Side-chain changes in a nanobody directed at a transglycosylase SLT domain

The target was a transglycosylase SLT domain-containing protein, of which the sequence used may represent a single domain. The site was largely helical, combining aromatic and aliphatic side chains with polar and charged ones. All structures and outcomes were computed, with effects on binding inferred from models of the complex and not measured.

Target sequence: MITWKAFILALIMQESGGNDRAIGDNGASHGPLQIQEACLIDANQWRKANGLSQFKFPDDCYDRNKSEAILIAYLHRYATEERLGRVPTIEDYARIWNGGPNGYKKQATVKYWSKLEKRLRVK

Starting nanobody sequence: QVQLQESGGGLVQAGGSLRLSCAASGRSIKNYDMGWFRKAPGKEREFVAAIDSLFGGTYYADSVKGRFAFSRDNAKNTVYLQMNSLKPEDTAVYYCVASLESSRDYYLEESYSYWGQGTQVTVSS

A model of the two together, with the target as the first chain:
Amino acid sequence: MITWKAFILALIMQESGGNDRAIGDNGASHGPLQIQEACLIDANQWRKANGLSQFKFPDDCYDRNKSEAILIAYLHRYATEERLGRVPTIEDYARIWNGGPNGYKKQATVKYWSKLEKRLRVK
Amino acid sequence: QVQLQESGGGLVQAGGSLRLSCAASGRSIKNYDMGWFRKAPGKEREFVAAIDSLFGGTYYADSVKGRFAFSRDNAKNTVYLQMNSLKPEDTAVYYCVASLESSRDYYLEESYSYWGQGTQVTVSS
Repeated sequence: MITWKAFILALIMQESGGNDRAIGDNGASHGPLQIQEACLIDANQWRKANGLSQFKFPDDCYDRNKSEAILIAYLHRYATEERLGRVPTIEDYARIWNGGPNGYKKQATVKYWSKLEKRLRVK
Repeated sequence: QVQLQESGGGLVQAGGSLRLSCAASGRSIKNYDMGWFRKAPGKEREFVAAIDSLFGGTYYADSVKGRFAFSRDNAKNTVYLQMNSLKPEDTAVYYCVASLESSRDYYLEESYSYWGQGTQVTVSS
């Protein structure tokens, strides 16, 4: 069984190689999970609706724990049974993180998932 | 925002079984990581079990692994702890806990924002 901890670590390795100070995509992507501003805005909306604190772009994106909280919020917002019409899988989580709210059905996210799946199996 | 109410505690003989329930109100538990902690007299509160919201993965303290089973029923907004092969050492007040932010540190008390009032489990020898 793949744990939440294993999933997050695999994502961090895939996105940044574990470099909490990573900057990519011409300065648009920040931190261990390579978060962009639109992603954080979406995550903050879910966090606000649930009475949770708001994070600041980009500084909080470099904090590993806050980046994980941003990921959790993003998945709760978009990787839902209501939106997908079925119970989300680990593949859906990865593809939504990579390709946004509809990433689970985008061909462009298939390779991203394939690479992540290999990381999860070795562990 | 979420309120937790434990039930199902009581007195049971060693080797017996008991099923704890934790009914949630105020909010759906679908998005919450849930857990159980216990406090025995003269001991610090300790982690028993957790279940995460995104993956449904279950985690157990070594002292209960193989004997306890944690499950979630989102439709009933309730989680359960099935406790089998009970030992006198399992005697404690059991607390249901919840968080939207428990992260990978599911075994730490500070990961959980919401706590039930507890239910007493007493295992006689």

Residues are numbered sequentially along each chain, not by an antibody scheme. Initially, the binder's CDR2 residues Leu54 and Phe55 lay against a hydrophobic patch around target Trp4 and Tyr93. CDR1 reached target Trp46, Asn50 and His76, while CDR3 formed salt bridges to target Arg47 and Glu68. Each step made one change to the current lead, the best design up to that point, and was judged against it.

1. F55Y scored below the starting design and was discarded. In CDR2, Phe55 had rested against target Trp4, Phe7, Ile90 and Tyr93, whereas the tyrosine variant could not be placed reliably. The added hydroxyl may have been costly to bury in such nonpolar surroundings.

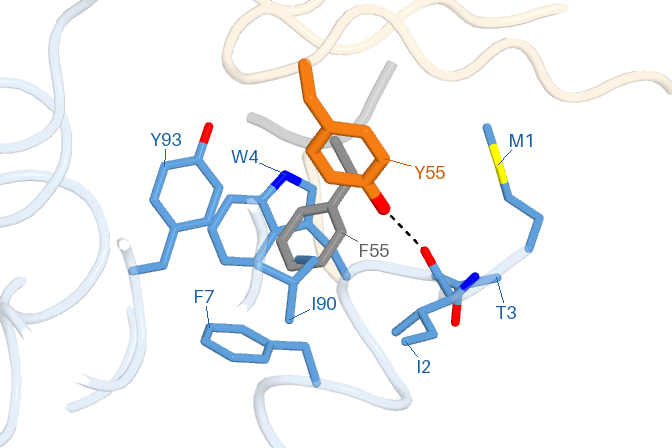
F55Y near target Trp4, Phe7, Ile90 and Tyr93, with the old side chain in gray, the new one in orange and target residues in blue. Only one of the repeated predictions is pictured each time, with dashes for its possible hydrogen bonds; the description keeps to bonds found in a majority of the models.

2. E101H decreased predicted affinity and was not kept. Glu101 of CDR3 had formed a salt bridge with target Arg47 and leaned on target Leu52. The variant's binding geometry was uncertain, but a mostly neutral histidine would be a poor substitute for a carboxylate beside arginine.

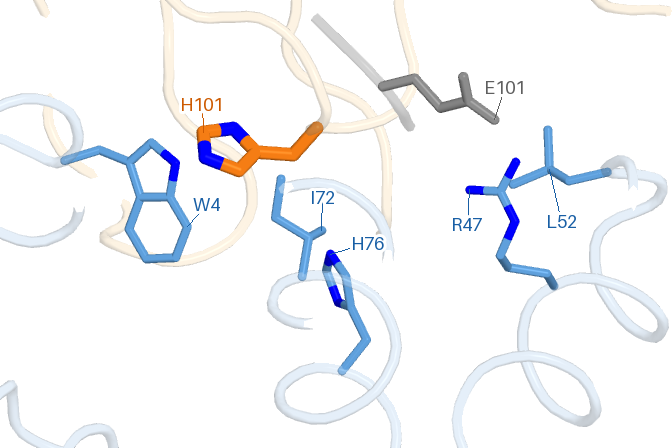
E101H with target Arg47, Leu52 and nearby residues.

3. Y59F was predicted to be deleterious and was set aside. Tyr59 of CDR2 had lain against target Thr3, and no dependable arrangement emerged with phenylalanine. Since only the hydroxyl was removed, that group appeared to matter, although the starting contacts did not show why.

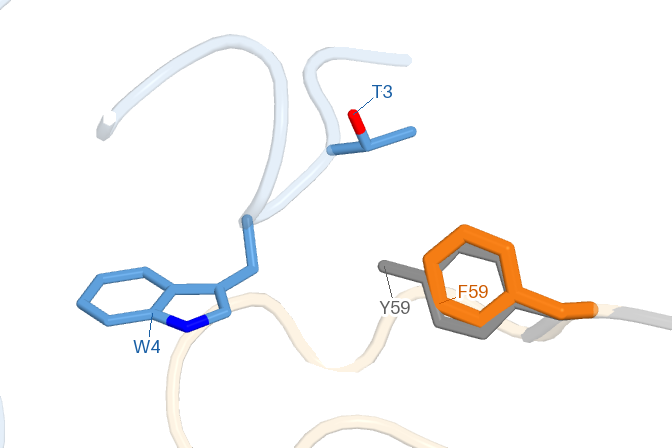
Y59F, laid onto the earlier design's pose, beside target Thr3 and Trp4.

4. With L100V, the modelled interface deteriorated, so leucine stayed. This CDR3 side chain had contacted target Trp46 and Asn50. The shorter, beta-branched valine may have failed to reach them, though its placement was too uncertain to tell.

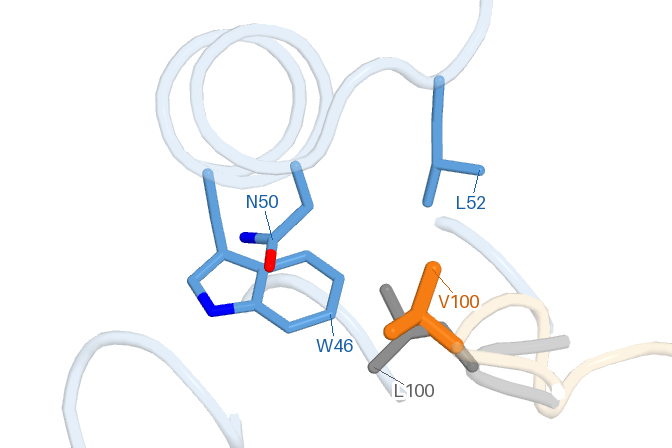
L100V with target Trp46, Asn50 and Leu52.

5. F55R was expected to give a weaker binder and was rejected. The phenyl ring's contacts with target Trp4, Phe7, Ile90 and Tyr93 gave way to a poorly defined complex. As with tyrosine, a polar group, here a charged one, seemed unsuited to this patch.

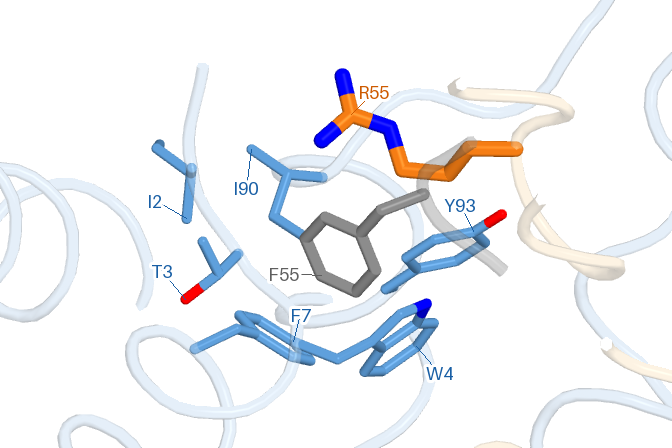
F55R among target Trp4, Phe7, Ile90 and Tyr93.

6. G56R increased predicted affinity, and the variant became the current lead. Gly56 in CDR2 had made no consistent target contact, but arginine reached target Val87, in a loop. This added packing plausibly outweighed the accompanying loss of the hydrogen bond from binder Ser53 to target His76.

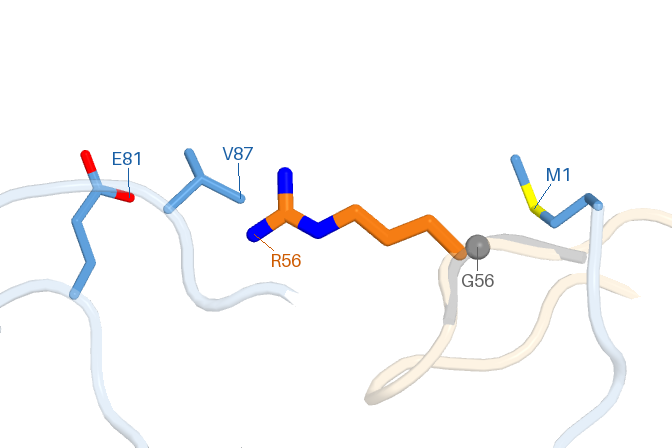
G56R with target Met1, Glu81 and Val87.

7. L100F scored far below the current lead and was dropped. Binder Leu100 had nestled against target Trp46, Asn50 and Leu52, while phenylalanine yielded no trustworthy model of the complex. Together with the valine result, this suggested a space fitted to the length and shape of leucine.

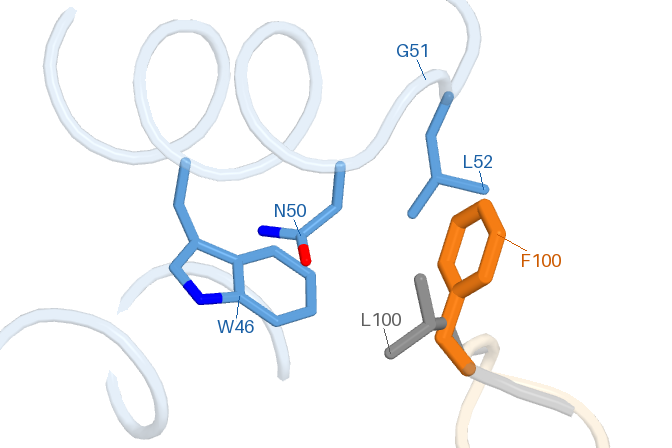
L100F, laid onto the earlier design's pose, with target Trp46, Asn50, Gly51 and Leu52.

8. R27K was predicted to be neutral and was not adopted. Arg27 of CDR1 had hydrogen-bonded to target Asn50 and the backbone of target Ala49, whereas lysine only grazed Ala49. Those bonds apparently contributed little, perhaps because water could replace them.

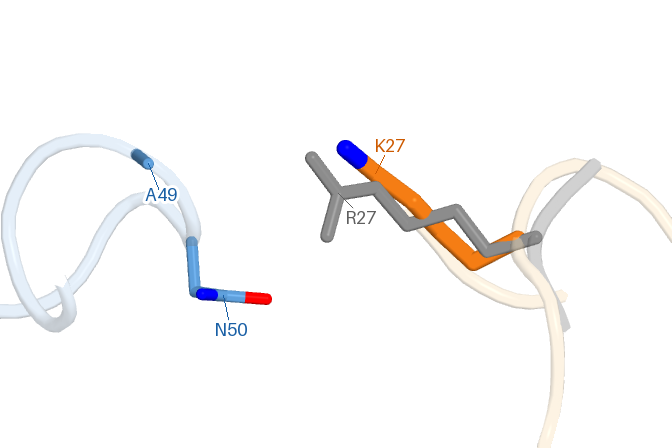
R27K beside target Ala49 and Asn50.

9. R104V left predicted affinity essentially unchanged, and the current lead stood. In that design, Arg104 of CDR3 hydrogen-bonded to target Asn65. Valine made only glancing contact with target Trp4, Lys5, Ile8 and Glu68, and binder Asn31 lost its packing against target Trp46. The long, charged side chain therefore seemed dispensable.

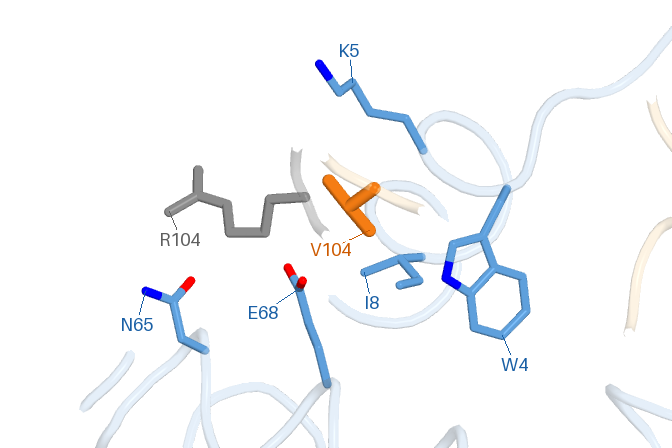
R104V with target Trp4, Lys5, Ile8, Asn65 and Glu68.

10. S102G scored level with the current lead and was not carried forward. Ser102 in CDR3 had no persistent partner on the target, and glycine merely brushed target Trp4 and Ile72. There was apparently little for the serine side chain to contribute.

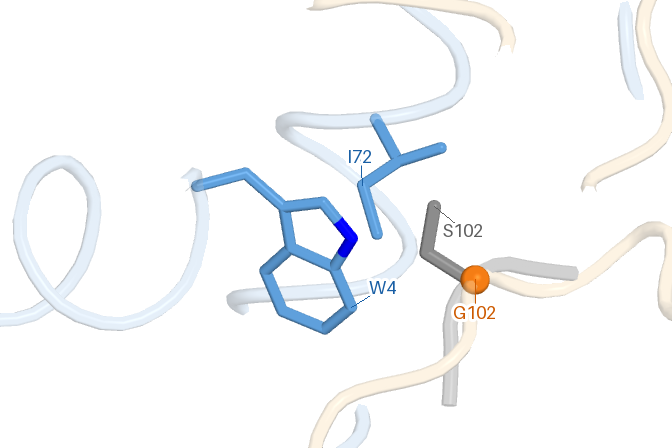
S102G near target Trp4 and Ile72.

11. N31H made no appreciable difference to the modelled interface, so asparagine was retained. Both CDR1 residues sat against target Trp46 and His76 and hydrogen-bonded to the latter. An imidazole can donate and accept hydrogen bonds much as an amide does, which probably explains the tolerance.

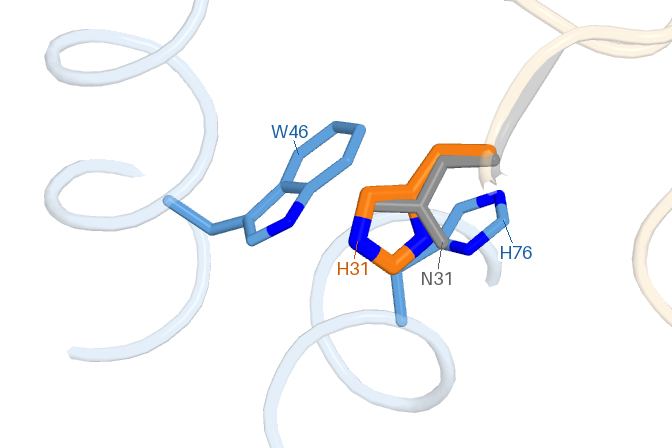
N31H with target Trp46 and His76.

12. Predicted affinity decreased with S53N, which was discarded. Ser53 of CDR2 was only marginally in contact with target His76, and the asparagine variant had no well-defined binding mode. The larger side chain may have crowded the loop next to binder Leu54.

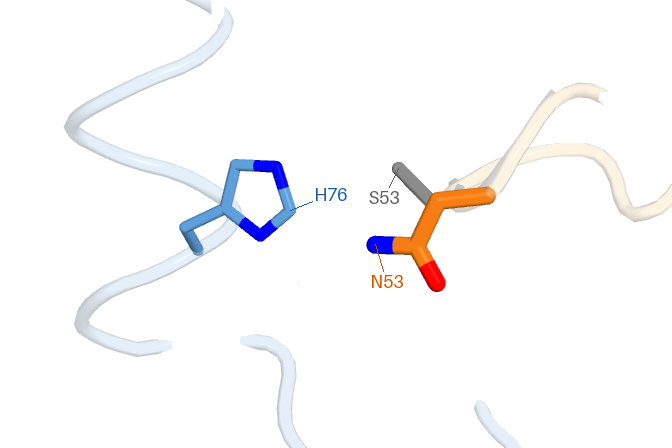
S53N beside target His76.

13. F55L improved the modelled interface and gave the new current lead. Binder Phe55 had contacted target Thr3, Trp4, Phe7, Ile90 and Tyr93, of which leucine kept Trp4, Ile90 and Tyr93. Binder Arg27 also lost its hydrogen bond to target Asn50. These losses did not explain the gain, but a compact nonpolar side chain may have fitted more comfortably, without the polarity of tyrosine or arginine.

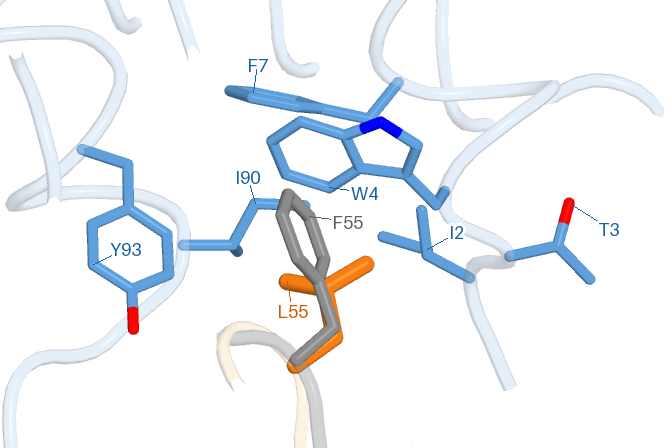
F55L with target Thr3, Trp4, Phe7, Ile90 and Tyr93.

14. D105E was predicted to be deleterious and was not kept. Neither acidic residue made lasting target contact from this CDR3 position, and binder Leu55 even gained contact with target Thr3. The contacts thus left the decline unexplained, although an effect on loop shape was possible.

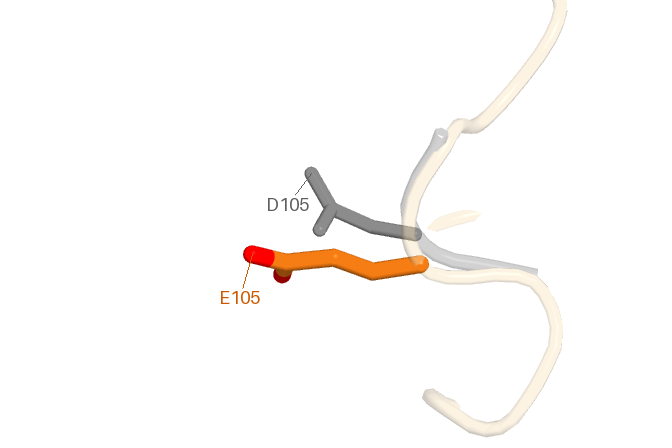
D105E, with no target residue close enough to be drawn.

15. S53P was expected to produce a much weaker binder and was rejected. Binder Ser53 had only skimmed target His76, yet with proline the complex could not be modelled convincingly. Proline restricts the backbone and lacks an amide hydrogen, so it may have distorted CDR2 at a position already intolerant of asparagine.

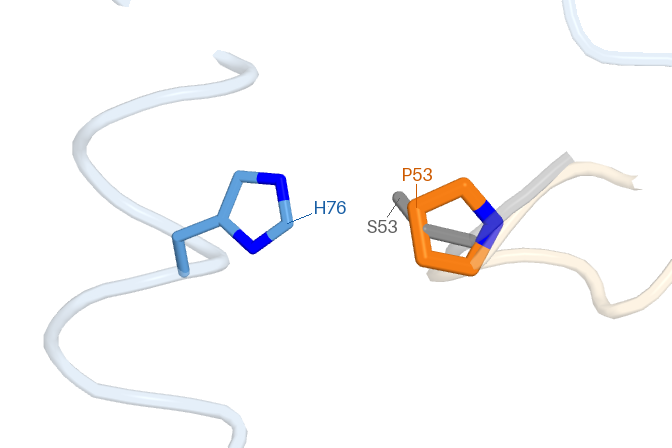
S53P beside target His76.

16. R104S scored far above the current lead and replaced it. Binder Arg104 had hydrogen-bonded to target Asn65 and lain against target Glu68 in a salt bridge. Serine instead hydrogen-bonded to Glu68 through both backbone and side chain. Elsewhere, binder Arg27 regained its hydrogen bond to target Asn50 and packed against it, while binder Ser53 again bonded to target His76. A small polar residue may have let the nanobody seat more closely. Since valine had been neutral in an earlier lead, the hydroxyl probably mattered as well as size.

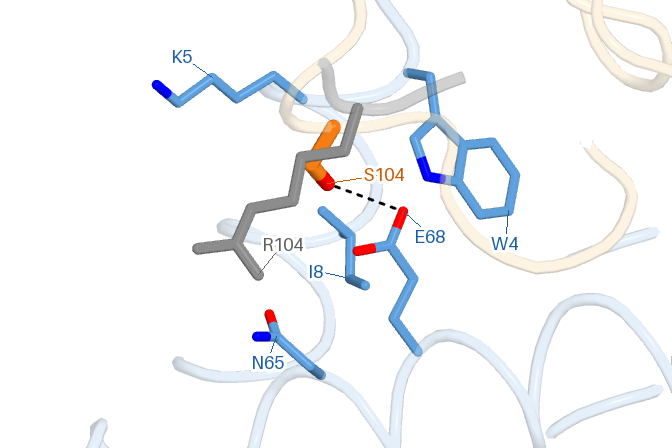
R104S with target Trp4, Lys5, Ile8, Asn65 and Glu68.

17. With Y59L, the modelled interface deteriorated sharply, and tyrosine was retained. Binder Tyr59 had lain against target Thr3 and hydrogen-bonded to the backbone of target Trp4, whereas leucine contacted target Met1 instead. Binder Glu101 also lost contact with target Leu52, and binder Ser103 lost its backbone hydrogen bond to target Glu68. Together with Y59F, this suggested a need for a hydroxyl held out by the aromatic ring.

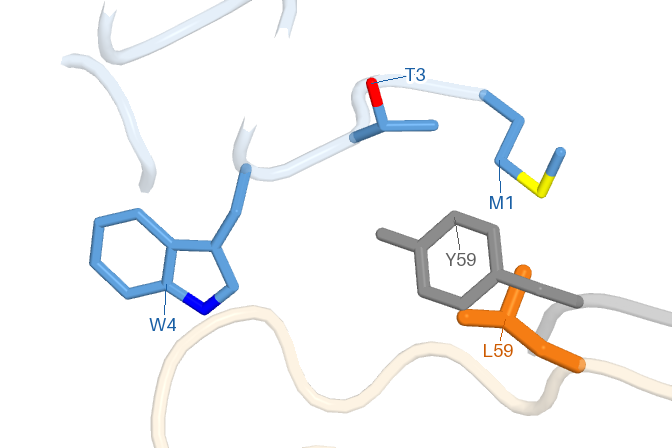
Y59L with target Met1, Thr3 and Trp4.

The best design overall came from step 16 and carried F55L+G56R+R104S. It scored far above the starting design, and its interface was predicted with confidence. However, binder Arg56 no longer showed a steady contact with target Val87, leaving its final role uncertain.

Final nanobody sequence: QVQLQESGGGLVQAGGSLRLSCAASGRSIKNYDMGWFRKAPGKEREFVAAIDSLLRGTYYADSVKGRFAFSRDNAKNTVYLQMNSLKPEDTAVYYCVASLESSSDYYLEESYSYWGQGTQVTVSS

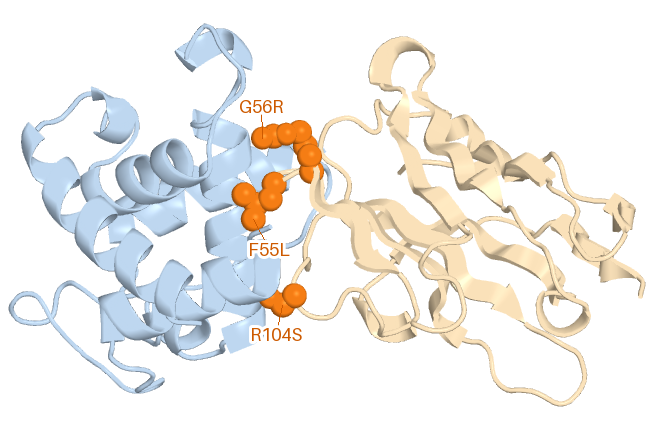
The final complex, with the target in pale blue, the binder in pale orange and the side chains that differ from the start as orange spheres.

For this target, the predictions favored nonpolar side chains against the patch formed by target Trp4, Ile90 and Tyr93, with leucine the best tested at binder position 55. Binder Leu54, never varied, extended this packing to target Ile72, Leu75 and His76. Around that core, the models preferred binder Tyr59 at target Thr3 and Trp4, binder Leu100 at target Trp46, Asn50 and Leu52, and the carboxylate of binder Glu101 opposite target Arg47. Target Glu68 was best met by a small hydrogen-bonding residue, binder Ser104, supported by the backbone of binder Ser103. Serine was preferred at binder position 53 near target His76, and arginine over glycine at 56, while 27, 31 and 102 tolerated the changes tried. The predictions argued against polar or charged groups at binder position 55, asparagine or proline at 53, removal of the hydroxyl at 59, shorter or bulkier residues at 100, loss of the negative charge at 101, and glutamate at 105.